The binder covers a surface formed by two helices and the neighbouring strands of a type II toxin-antitoxin system RelE/ParE family toxin from unclassified Bacteroidota. The binder is an antibody Fv with a heavy chain (HC) and a light chain (LC). All structures and binding effects described here are computed, and none is measured in a laboratory.

Target sequence: MKRIIYDDNVLDYLDSLIDILFDKEYFSFYESSEKYVDGILDFVEENIFVKSKKVAPKYFNRYGKNLFYIFYKPNKRTTWFIFFQLKDNVYLIKYITNNHVSGSHIRGLKGNSLISL

Starting design: VH: QITLKESGPTLVKPTQTLTLTCTFSGFFKFMRNTEDSWIRQPPGKALEWLASINSKDNKNYNPSLKSRLTVTKDTSKNQVVLTMTNMDPVDTATYYCARAQADVIAYWGQGTLVTVSS VL: DIQMTQSPSSLSTSVGDRVTITCRASQDISYALAWYQQKPGKAPKLLIYDVDFLDSGVASRFSGSGSGTDFTFTISSLQPEDVATYFCQQFNSLPWTFGQGTKLEIK

Modelled complex:
Amino acid sequence: MKRIIYDDNVLDYLDSLIDILFDKEYFSFYESSEKYVDGILDFVEENIFVKSKKVAPKYFNRYGKNLFYIFYKPNKRTTWFIFFQLKDNVYLIKYITNNHVSGSHIRGLKGNSLISL
Amino acid sequence: QITLKESGPTLVKPTQTLTLTCTFSGFFKFMRNTEDSWIRQPPGKALEWLASINSKDNKNYNPSLKSRLTVTKDTSKNQVVLTMTNMDPVDTATYYCARAQADVIAYWGQGTLVTVSS
Amino acid sequence: DIQMTQSPSSLSTSVGDRVTITCRASQDISYALAWYQQKPGKAPKLLIYDVDFLDSGVASRFSGSGSGTDFTFTISSLQPEDVATYFCQQFNSLPWTFGQGTKLEIK
């Protein structure tokens, strides 16, 4: 049976992300920030087993060996990248980031498209 | 910071009911596929799984002890409570709470020694 | 219930030596096996799950192998900090059951 396991660093990041989104006023209510982050997890749970996975570039070996990734676009401006190891039926989530992080390593990922307008 | 902490009496008399509480702190609120367990270890002996409860309130009990065990959860307090009736000196053990993610027990409390004695 | 039998019950060896501990299940548990390290007065620490998956932050000198009923835990080069009791656990079926442990000491 396929299983998803989140690395502790990922869980810590997601918890911090809720606070960051609210404190930076991306959302008027804390509950909305929680819902947004929960939506990233919903996407992973609903899609990681069936979506076409991409091989992660070498840069991401710093987060684990033989990583794959999928991406999630909650809107036109934001793409989330979910990096994981796959061994047998275990999907170990090792790293999550988004297209608003600077660097050529992010710009080179499949699914990282800027608004072309 | 992630913690699990067992609390309750450290000394109970034979026939009394033991109530232990595990308090979860620092876990991500939406952590998925979790199951919380009570596990005991008599001095110098193997660990024994007692009971578990998952996020959907499904409960499981060790068949050898099922008639004596009740596990409940209070999500508003981030607590899981074990009740064990009719305690006996052979139940003297360190009692742990633990959290599994997708059947992998990666998080353990520090444990609490419960002595059952007259 | 699935019985988990470990061998040996205790082991004394030298720093740098290879350590091998075995665990046998009373019935087929496929790959549903974990290994733990427990130091005196402390909670167990997960080292390995699903037979050979190292938990995050666990040293690469630890490894596991096997399937079905026979499983092996190995420390490739024993370090002083590895003095502990080691035990296996099956999670194929409830009740989850644990091996009785192997106490590892340094000569």
């Amino acid at each position: 049976m396929k299983r998803i396991i989140y690395d502790d660093n990922v869980l810590d990041y997601l918890d911090s992300l809720i606070d960051i989104l609210f404190d930076k006023e991306y959302f008027s209510f804390y509950e909305s920030s929680e819902k947004y982050v929960d939506g990233i997890l919903d996407f992973v749970e609903e899609n990681i087993f069936v979506k076409s996975k991409k091989v992660a570039p070498k840069y991401f070996n710093r987060y684990g060996k033989n990583l794959f990734y999928i991406f999630y676009k909650p809107n036109k401006r934001t793409t989330w990248f979910i990096f994981f190891q796959l061994k047998d039926n275990v999907y170990l989530i090792k790293y999550i980031t988004n297209n608003h992080v600077s660097g050529s390593h992010i710009r080179g990922l499949k699914g990282n498209s800027l608004i072309s307008l | 910071q992630i913690t699990l902490k067992e609390s309750g009496p450290t000394l109970v008399k034979p026939t009394q009911t033991l109530t232990l509480t595990c308090t979860f702190s620092g876990f991500f609120k939406f952590m998925r596929n979790t199951e919380d367990s009570w596990i005991r270890q008599p001095p110098g002996k193997a660990l024994e799984w007692l009971a578990s409860i998952n996020s959907k309130d499904n409960k499981n009990y060790n068949p050898s002890l099922k008639s004596r065990l009740t596990v409940t959860k209070d999500t508003s307090k981030n607590q899981v409570v074990l009740t064990m009736t009719n305690m006996d000196p052979v139940d003297t053990a360190t009692y742990y709470c633990a959290r599994a993610q997708a059947d992998v027990i990666a998080y353990w409390g520090q444990g609490t020694l419960v002595t059952v004695s007259s | 219930d699935i019985q988990m039998t470990q061998s040996p019950s205790s082991l004394s060896t030298s720093v740098g030596d290879r350590v091998t501990i075995t665990c046998r299940a009373s019935q087929d548990i496929s790959y549903a096996l974990a290994w733990y390290q427990q130091k005196p007065g402390k909670a167990p620490k997960l080292l390995i799950y699903d037979v050979d998956f190292l938990d995050s932050g666990v040293a690469s000198r630890f490894s596991g192998s096997g399937s079905g009923t026979d499983f092996t835990f190995t420390i490739s080069s024993l370090q002083p900090e590895d003095v502990a009791t080691y035990f296996c656990q099956q999670f194929n079926s409830l009740p989850w059951t644990f091996g009785q442990g192997t106490k590892l000491e340094i000569k």

Numbering is sequential along each chain and follows no antibody scheme. Binder residues are marked HC or LC, and unmarked ones belong to the target. Each step is compared with the parent, the best design so far.

Q: LC S56, in CDR-L2, has no stable contact with the target. What follows from S to R at position 56?

A: Predicted binding is stronger, and the replacement is kept. LC R56 forms a salt bridge with D7, and LC D50 now rests against V90. The long, positive side chain probably reaches an acidic patch that serine cannot.

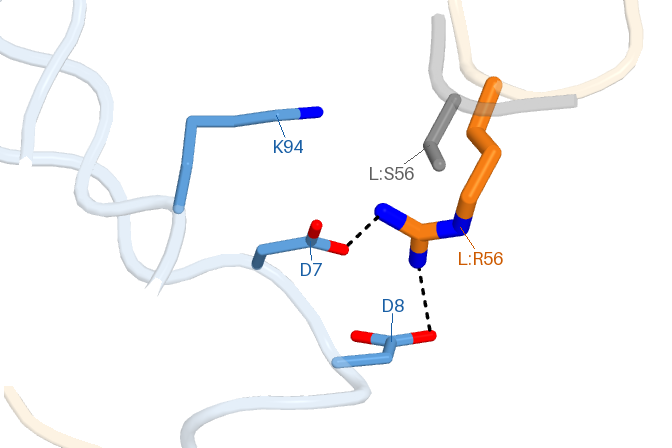
S to R at LC position 56 near D7, D8 and K94, with the old side chain gray, the new one orange and target residues blue. These views use one predicted model apiece and draw its polar contacts as dashes; the discussion ignores those that don't recur across predictions.

Q: In CDR-H1, HC R32 forms salt bridges with D38, D42 and E45, hydrogen-bonds to the D38 backbone and lies against L41, while HC N33 grazes E45. What about R to K at position 32 with N to G at position 33?

A: Predicted binding is much weaker, and the parent stays. The variant cannot be placed reliably on the target. Lysine may fail to reproduce arginine's spread of bonds, or glycine may loosen the loop.

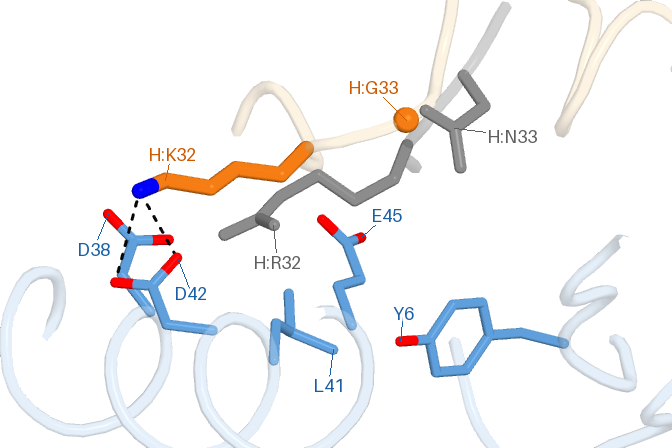
R to K at HC position 32 and N to G at HC position 33, near D38, L41, D42 and E45.

Q: LC F91, in CDR-L3, only brushes R3. How does F to L at position 91 fare?

A: It is expected to reduce affinity greatly. No dependable binding geometry emerges, and the faint original contact does not explain the loss. The ring may support the surrounding loops.

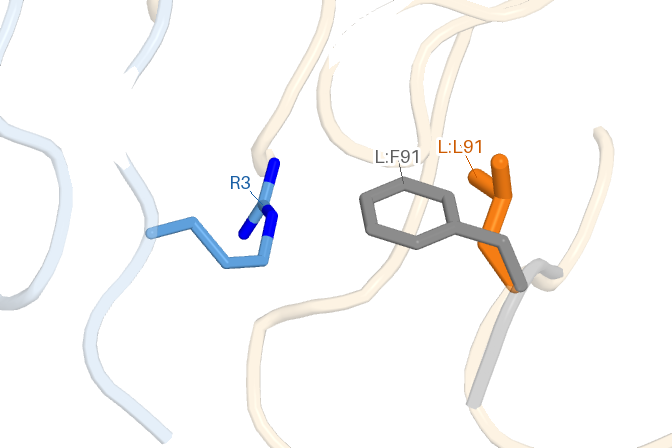
F to L at LC position 91 beside R3, with the variant laid onto the parent's pose.

Q: In CDR-L2, LC F53 lies against K87 and V90, and LC R56 pairs with D7. What happens with F to Y at position 53 and R to K at position 56?

A: Predicted binding is far weaker. Both replacements are conservative, but the modelled complex is too uncertain to show a cause, and this step cannot separate their effects.

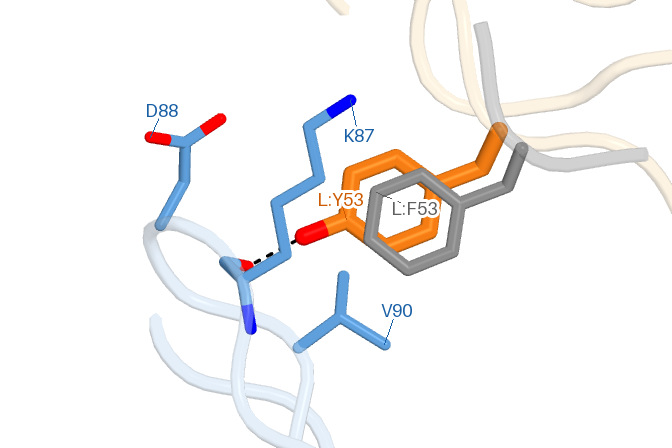
F to Y at LC position 53, near K87, D88 and V90.

Q: In CDR-H3, HC D103 lightly touches R3, and HC A106 has no lasting contact. What comes of D to Y at position 103 with A to K at position 106?

A: The pair is expected to enhance affinity, and both carry forward. HC Y103 still only skims R3, while HC K106 makes a salt bridge with D8. That bridge is a plausible cause, although neither replacement is tested alone.

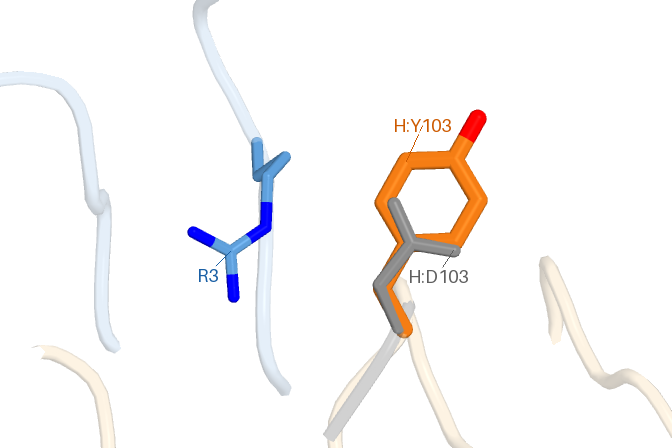
D to Y at HC position 103, beside R3.

Q: LC D55, in CDR-L2, makes no consistent target contact. What does D to Q at position 55 do?

A: Predicted binding is stronger, and this variant becomes the parent. LC Q55 hydrogen-bonds to D8. Backbone hydrogen bonds appear between HC K106 and Y6 and between LC D50 and K87, and framework residue LC Y49 meets L92, though LC R56 loses its bridge to D7. The neutral amide likely removes repulsion from D8 while offering it a hydrogen-bond donor.

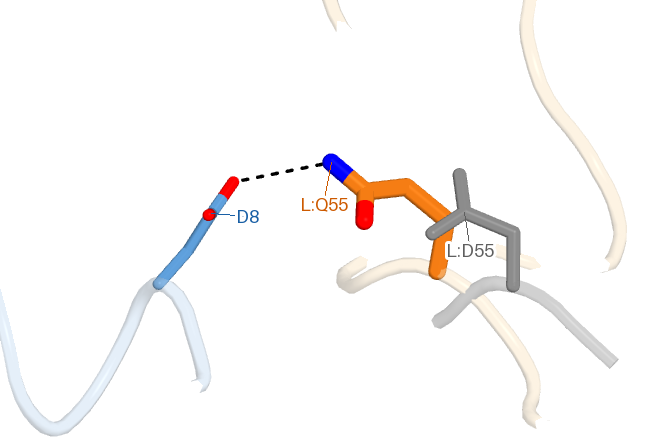
D to Q at LC position 55, beside D8.

Q: HC F28, in CDR-H1, lies across D8, L11 and D12 on a target helix. What is the effect of F to L at position 28?

A: Predicted binding is much weaker. HC L28 merely grazes D15. HC Q101 gains a bond to the I4 backbone but leaves I5, and the hydrogen bonds from HC K29 to D15 and HC Y107 to D8 disappear. Leucine seems unable to cover the helix as a flat ring does, letting the interface shift.

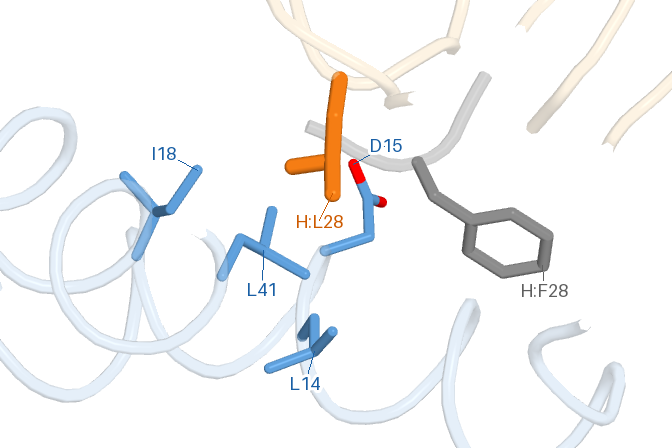
F to L at HC position 28 near L14, D15 and I18, with the parent laid onto the new pose.

Q: With HC F28 again on D8, L11 and D12, what about F to R at position 28?

A: This is expected to reduce affinity sharply. HC R28 forms salt bridges with D8 and D12 and touches L11 and D15, while HC Q101 comes away from I5. Complementary charge apparently cannot make up for the ring's fit.

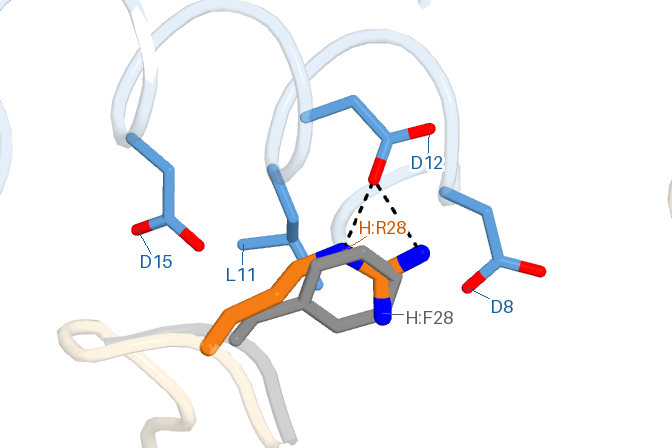
F to R at HC position 28, among D8, L11, D12 and D15.

Q: HC T34, in CDR-H1, has no regular contact, while LC R56 now touches D8, hydrogen-bonds to N9 and pairs with D12. What follows from T to V at HC position 34 and R to S at LC position 56?

A: Predicted binding is about the same, so the parent stays. HC V34 remains unengaged, LC S56 only skims D7, D8 and N9, and HC R32 gains contact with Y6. The LC arginine may matter less now that HC K106 and LC Q55 engage this patch, although the valine could mask a loss.

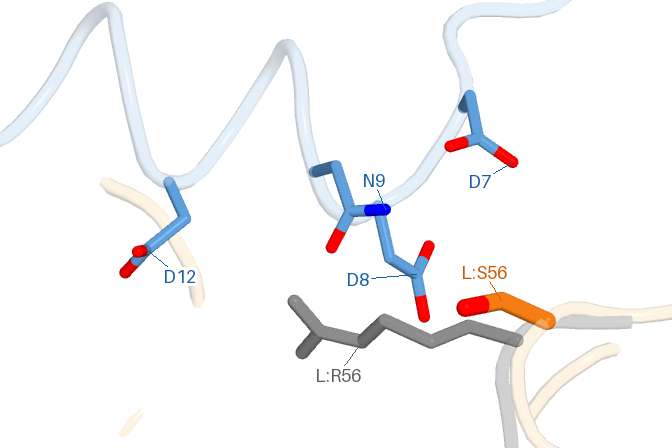
R to S at LC position 56, near D7, D8, N9 and D12.

Q: HC K29, in CDR-H1, forms a salt bridge with E34, leans on I18 and makes a backbone hydrogen bond to D15. How does K to E at position 29 fare?

A: Predicted binding is far weaker. The backbone bond survives, but HC E29 puts negative charge beside D15 and E34, so repulsion is the likely cause. Farther away, LC Y49 and LC F53 leave L92, and LC Q55 loses its bond to D8.

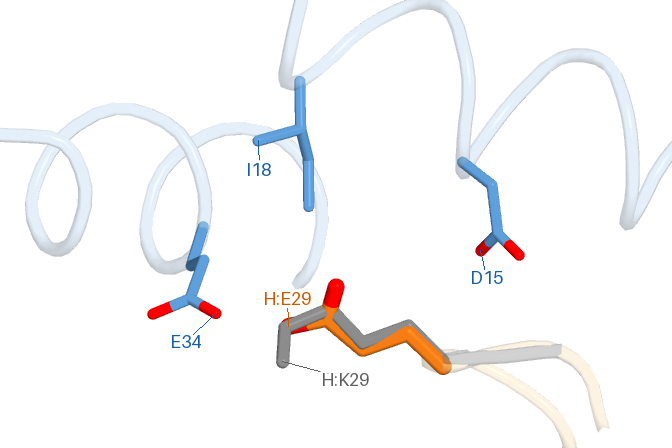
K to E at HC position 29, near D15, I18 and E34.

Q: HC F28 covers D8, L11 and D12, and HC S55, in CDR-H2, has no stable contact. What about F to Y at position 28 with S to E at position 55?

A: Expected affinity is essentially unchanged, and neither is kept. HC Y28 retains the ring's contacts, reaches D15 and hydrogen-bonds to D8, while HC E55 finds no partner. This suggests that either aromatic ring suits the helix.

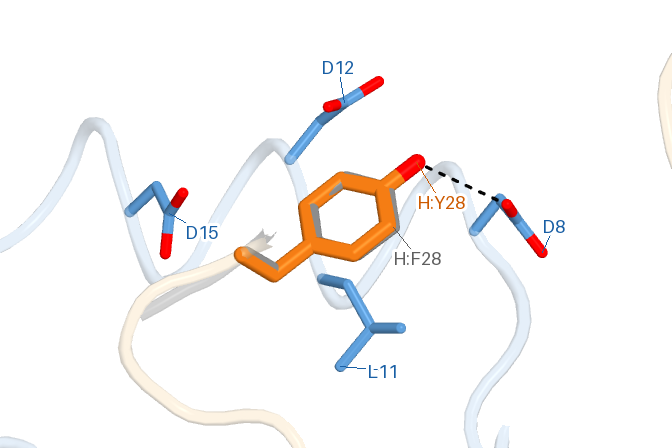
F to Y at HC position 28, among D8, L11, D12 and D15.

Q: LC F53 now rests on K87 and L92 in the target's strands. What does F to Y at position 53 do alone?

A: Predicted binding holds about level, and the parent remains. LC Y53 keeps both contacts and adds Q85. The earlier loss with this replacement may therefore involve the accompanying LC K56, but the parent has changed since then.

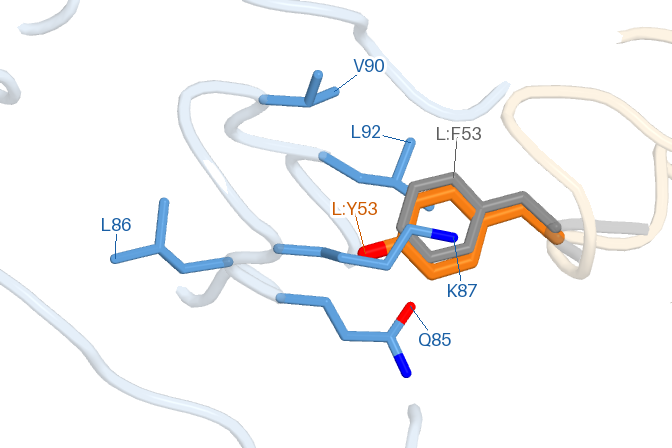
F to Y at LC position 53, near Q85, K87, V90 and L92.

Q: HC V104, in CDR-H3, sits just within reach of R3 and I5. What comes of V to T at position 104?

A: It is expected to reduce affinity greatly. HC T104 hydrogen-bonds to R3 and LC R56 regains D7, but LC Y49 leaves L92, and the bonds from LC D50 to K87 and LC Q55 to D8 are lost. A hydroxyl in place of a methyl may nudge the binder into a poorer overall fit.

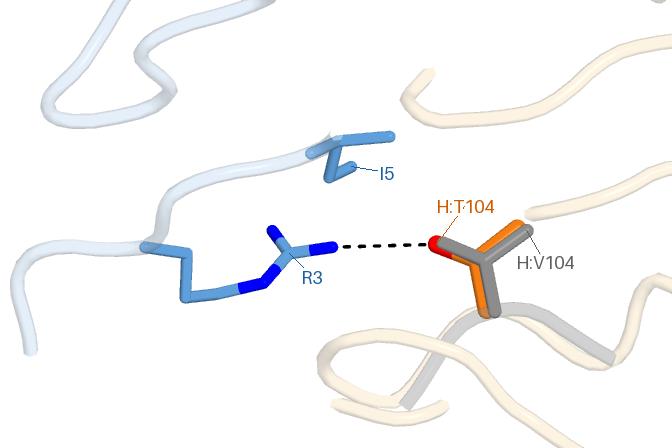
V to T at HC position 104, beside R3 and I5.

Q: LC Q55 hydrogen-bonds to D8. What happens with Q to K at position 55?

A: Predicted binding is weaker. LC K55 finds no steady partner, and LC R56 loses its contact with D8 and its bonds to N9 and D12. New packing appears at L11, K87 and N9, evidently without compensating. Another positive charge may be hard to accommodate beside LC R56.

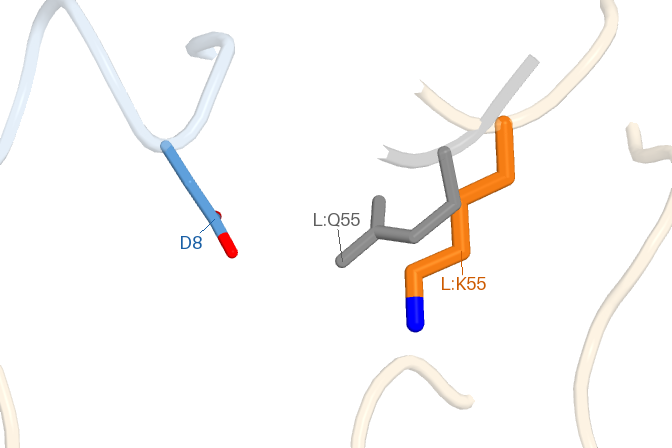
Q to K at LC position 55, beside D8.

Q: HC Y107, in CDR-H3, hydrogen-bonds to D8, and LC F91 now presses against R3. What follows from Y to T at HC position 107 and F to G at LC position 91?

A: Predicted binding is much weaker. HC T107 loses D8, and LC G91 scarcely reaches R3. LC S30 gains a bond to D88, but HC F28 leaves D8, and the backbone bonds between HC R32 and D38 and between HC A102 and R3 vanish. Removing either ring could be responsible.

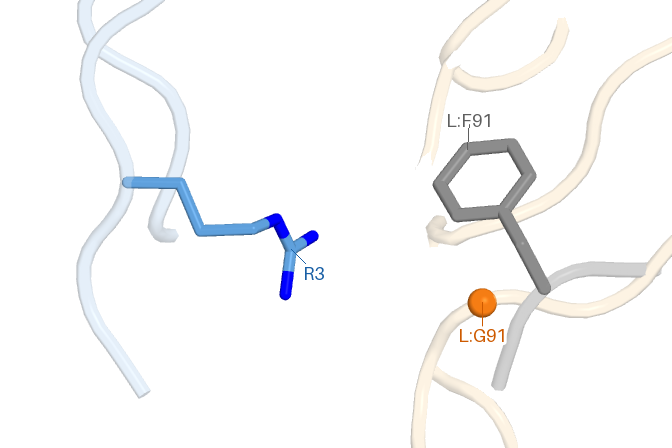
F to G at LC position 91, beside R3.

Q: HC F28 sits on D8, L11 and D12. LC D50, in CDR-L2, pairs with R3, makes a backbone bond to K87 and touches V90. What about F to K at HC position 28 with D to Y at LC position 50?

A: Together they are expected to reduce affinity steeply. HC K28 touches L11 and bridges to D12 and D15, while LC Y50 keeps only V90. Backbone bonds involving D15, R3 and Y6 also go. Losing the HC ring and losing the charge pair with R3 may both contribute.

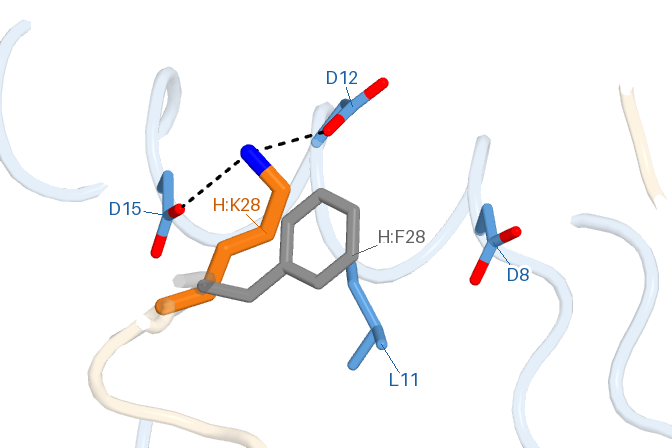
F to K at HC position 28, among D8, L11, D12 and D15.

Q: HC R32 bonds with D38, D42 and E45 and lies against L41. How does R to H at position 32 fare?

A: Predicted binding is far weaker. HC H32 retains only L41, and LC Y49 loses L92. Histidine, shorter and mostly uncharged, probably cannot span this row of acidic side chains.

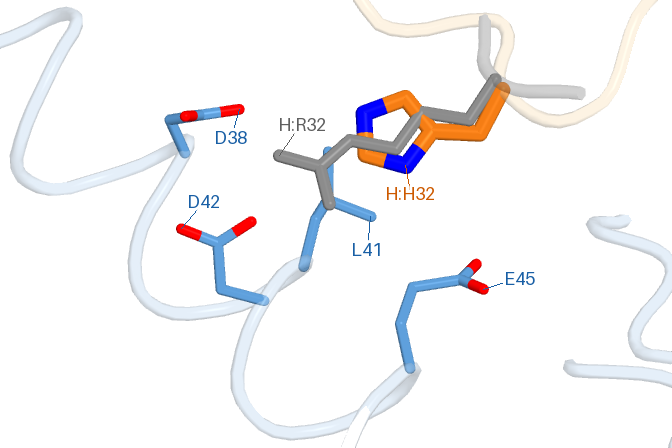
R to H at HC position 32, near D38, L41, D42 and E45.

The best design overall carries D to Y at HC position 103, A to K at HC position 106, D to Q at LC position 55 and S to R at LC position 56. Its predicted binding is much stronger than the starting design's, and its interface is modelled with confidence.

Final design: VH: QITLKESGPTLVKPTQTLTLTCTFSGFFKFMRNTEDSWIRQPPGKALEWLASINSKDNKNYNPSLKSRLTVTKDTSKNQVVLTMTNMDPVDTATYYCARAQAYVIKYWGQGTLVTVSS VL: DIQMTQSPSSLSTSVGDRVTITCRASQDISYALAWYQQKPGKAPKLLIYDVDFLQRGVASRFSGSGSGTDFTFTISSLQPEDVATYFCQQFNSLPWTFGQGTKLEIK

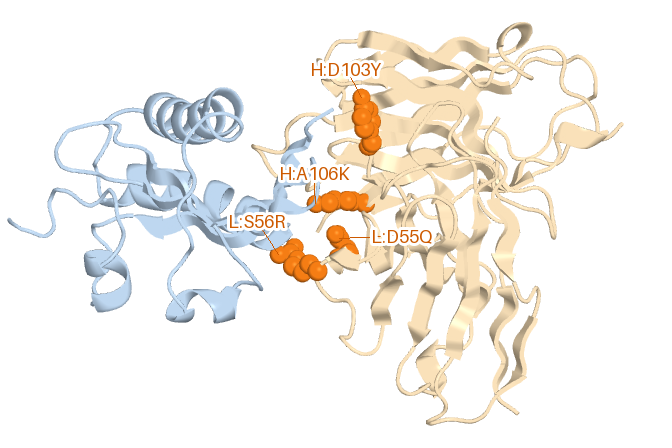
The final complex, with the target pale blue, the binder pale orange and side chains that differ from the start as orange spheres.

On the target's helices, the predictions favor an aromatic ring at HC position 28, lysine at HC position 29 facing E34, and arginine at HC position 32 spanning D38, D42 and E45. HC F30, never varied, covers the hydrophobic patch around I18 and L41. Around D8 they favor hydrogen-bond donors: neutral glutamine at LC position 55 and, on the evidence of paired replacements, HC K106 and HC Y107. LC R56 helps at first but appears dispensable later.

Along the strands, the predictions favor phenylalanine at LC position 91, nonpolar valine at HC position 104, either phenylalanine or tyrosine at LC position 53, and probably an acid at LC position 50 to meet R3. They disfavor acids facing the acidic helices, smaller side chains in place of the rings at HC position 28 and LC position 91, and new charges or hydrogen bonds gained at the cost of the existing fit.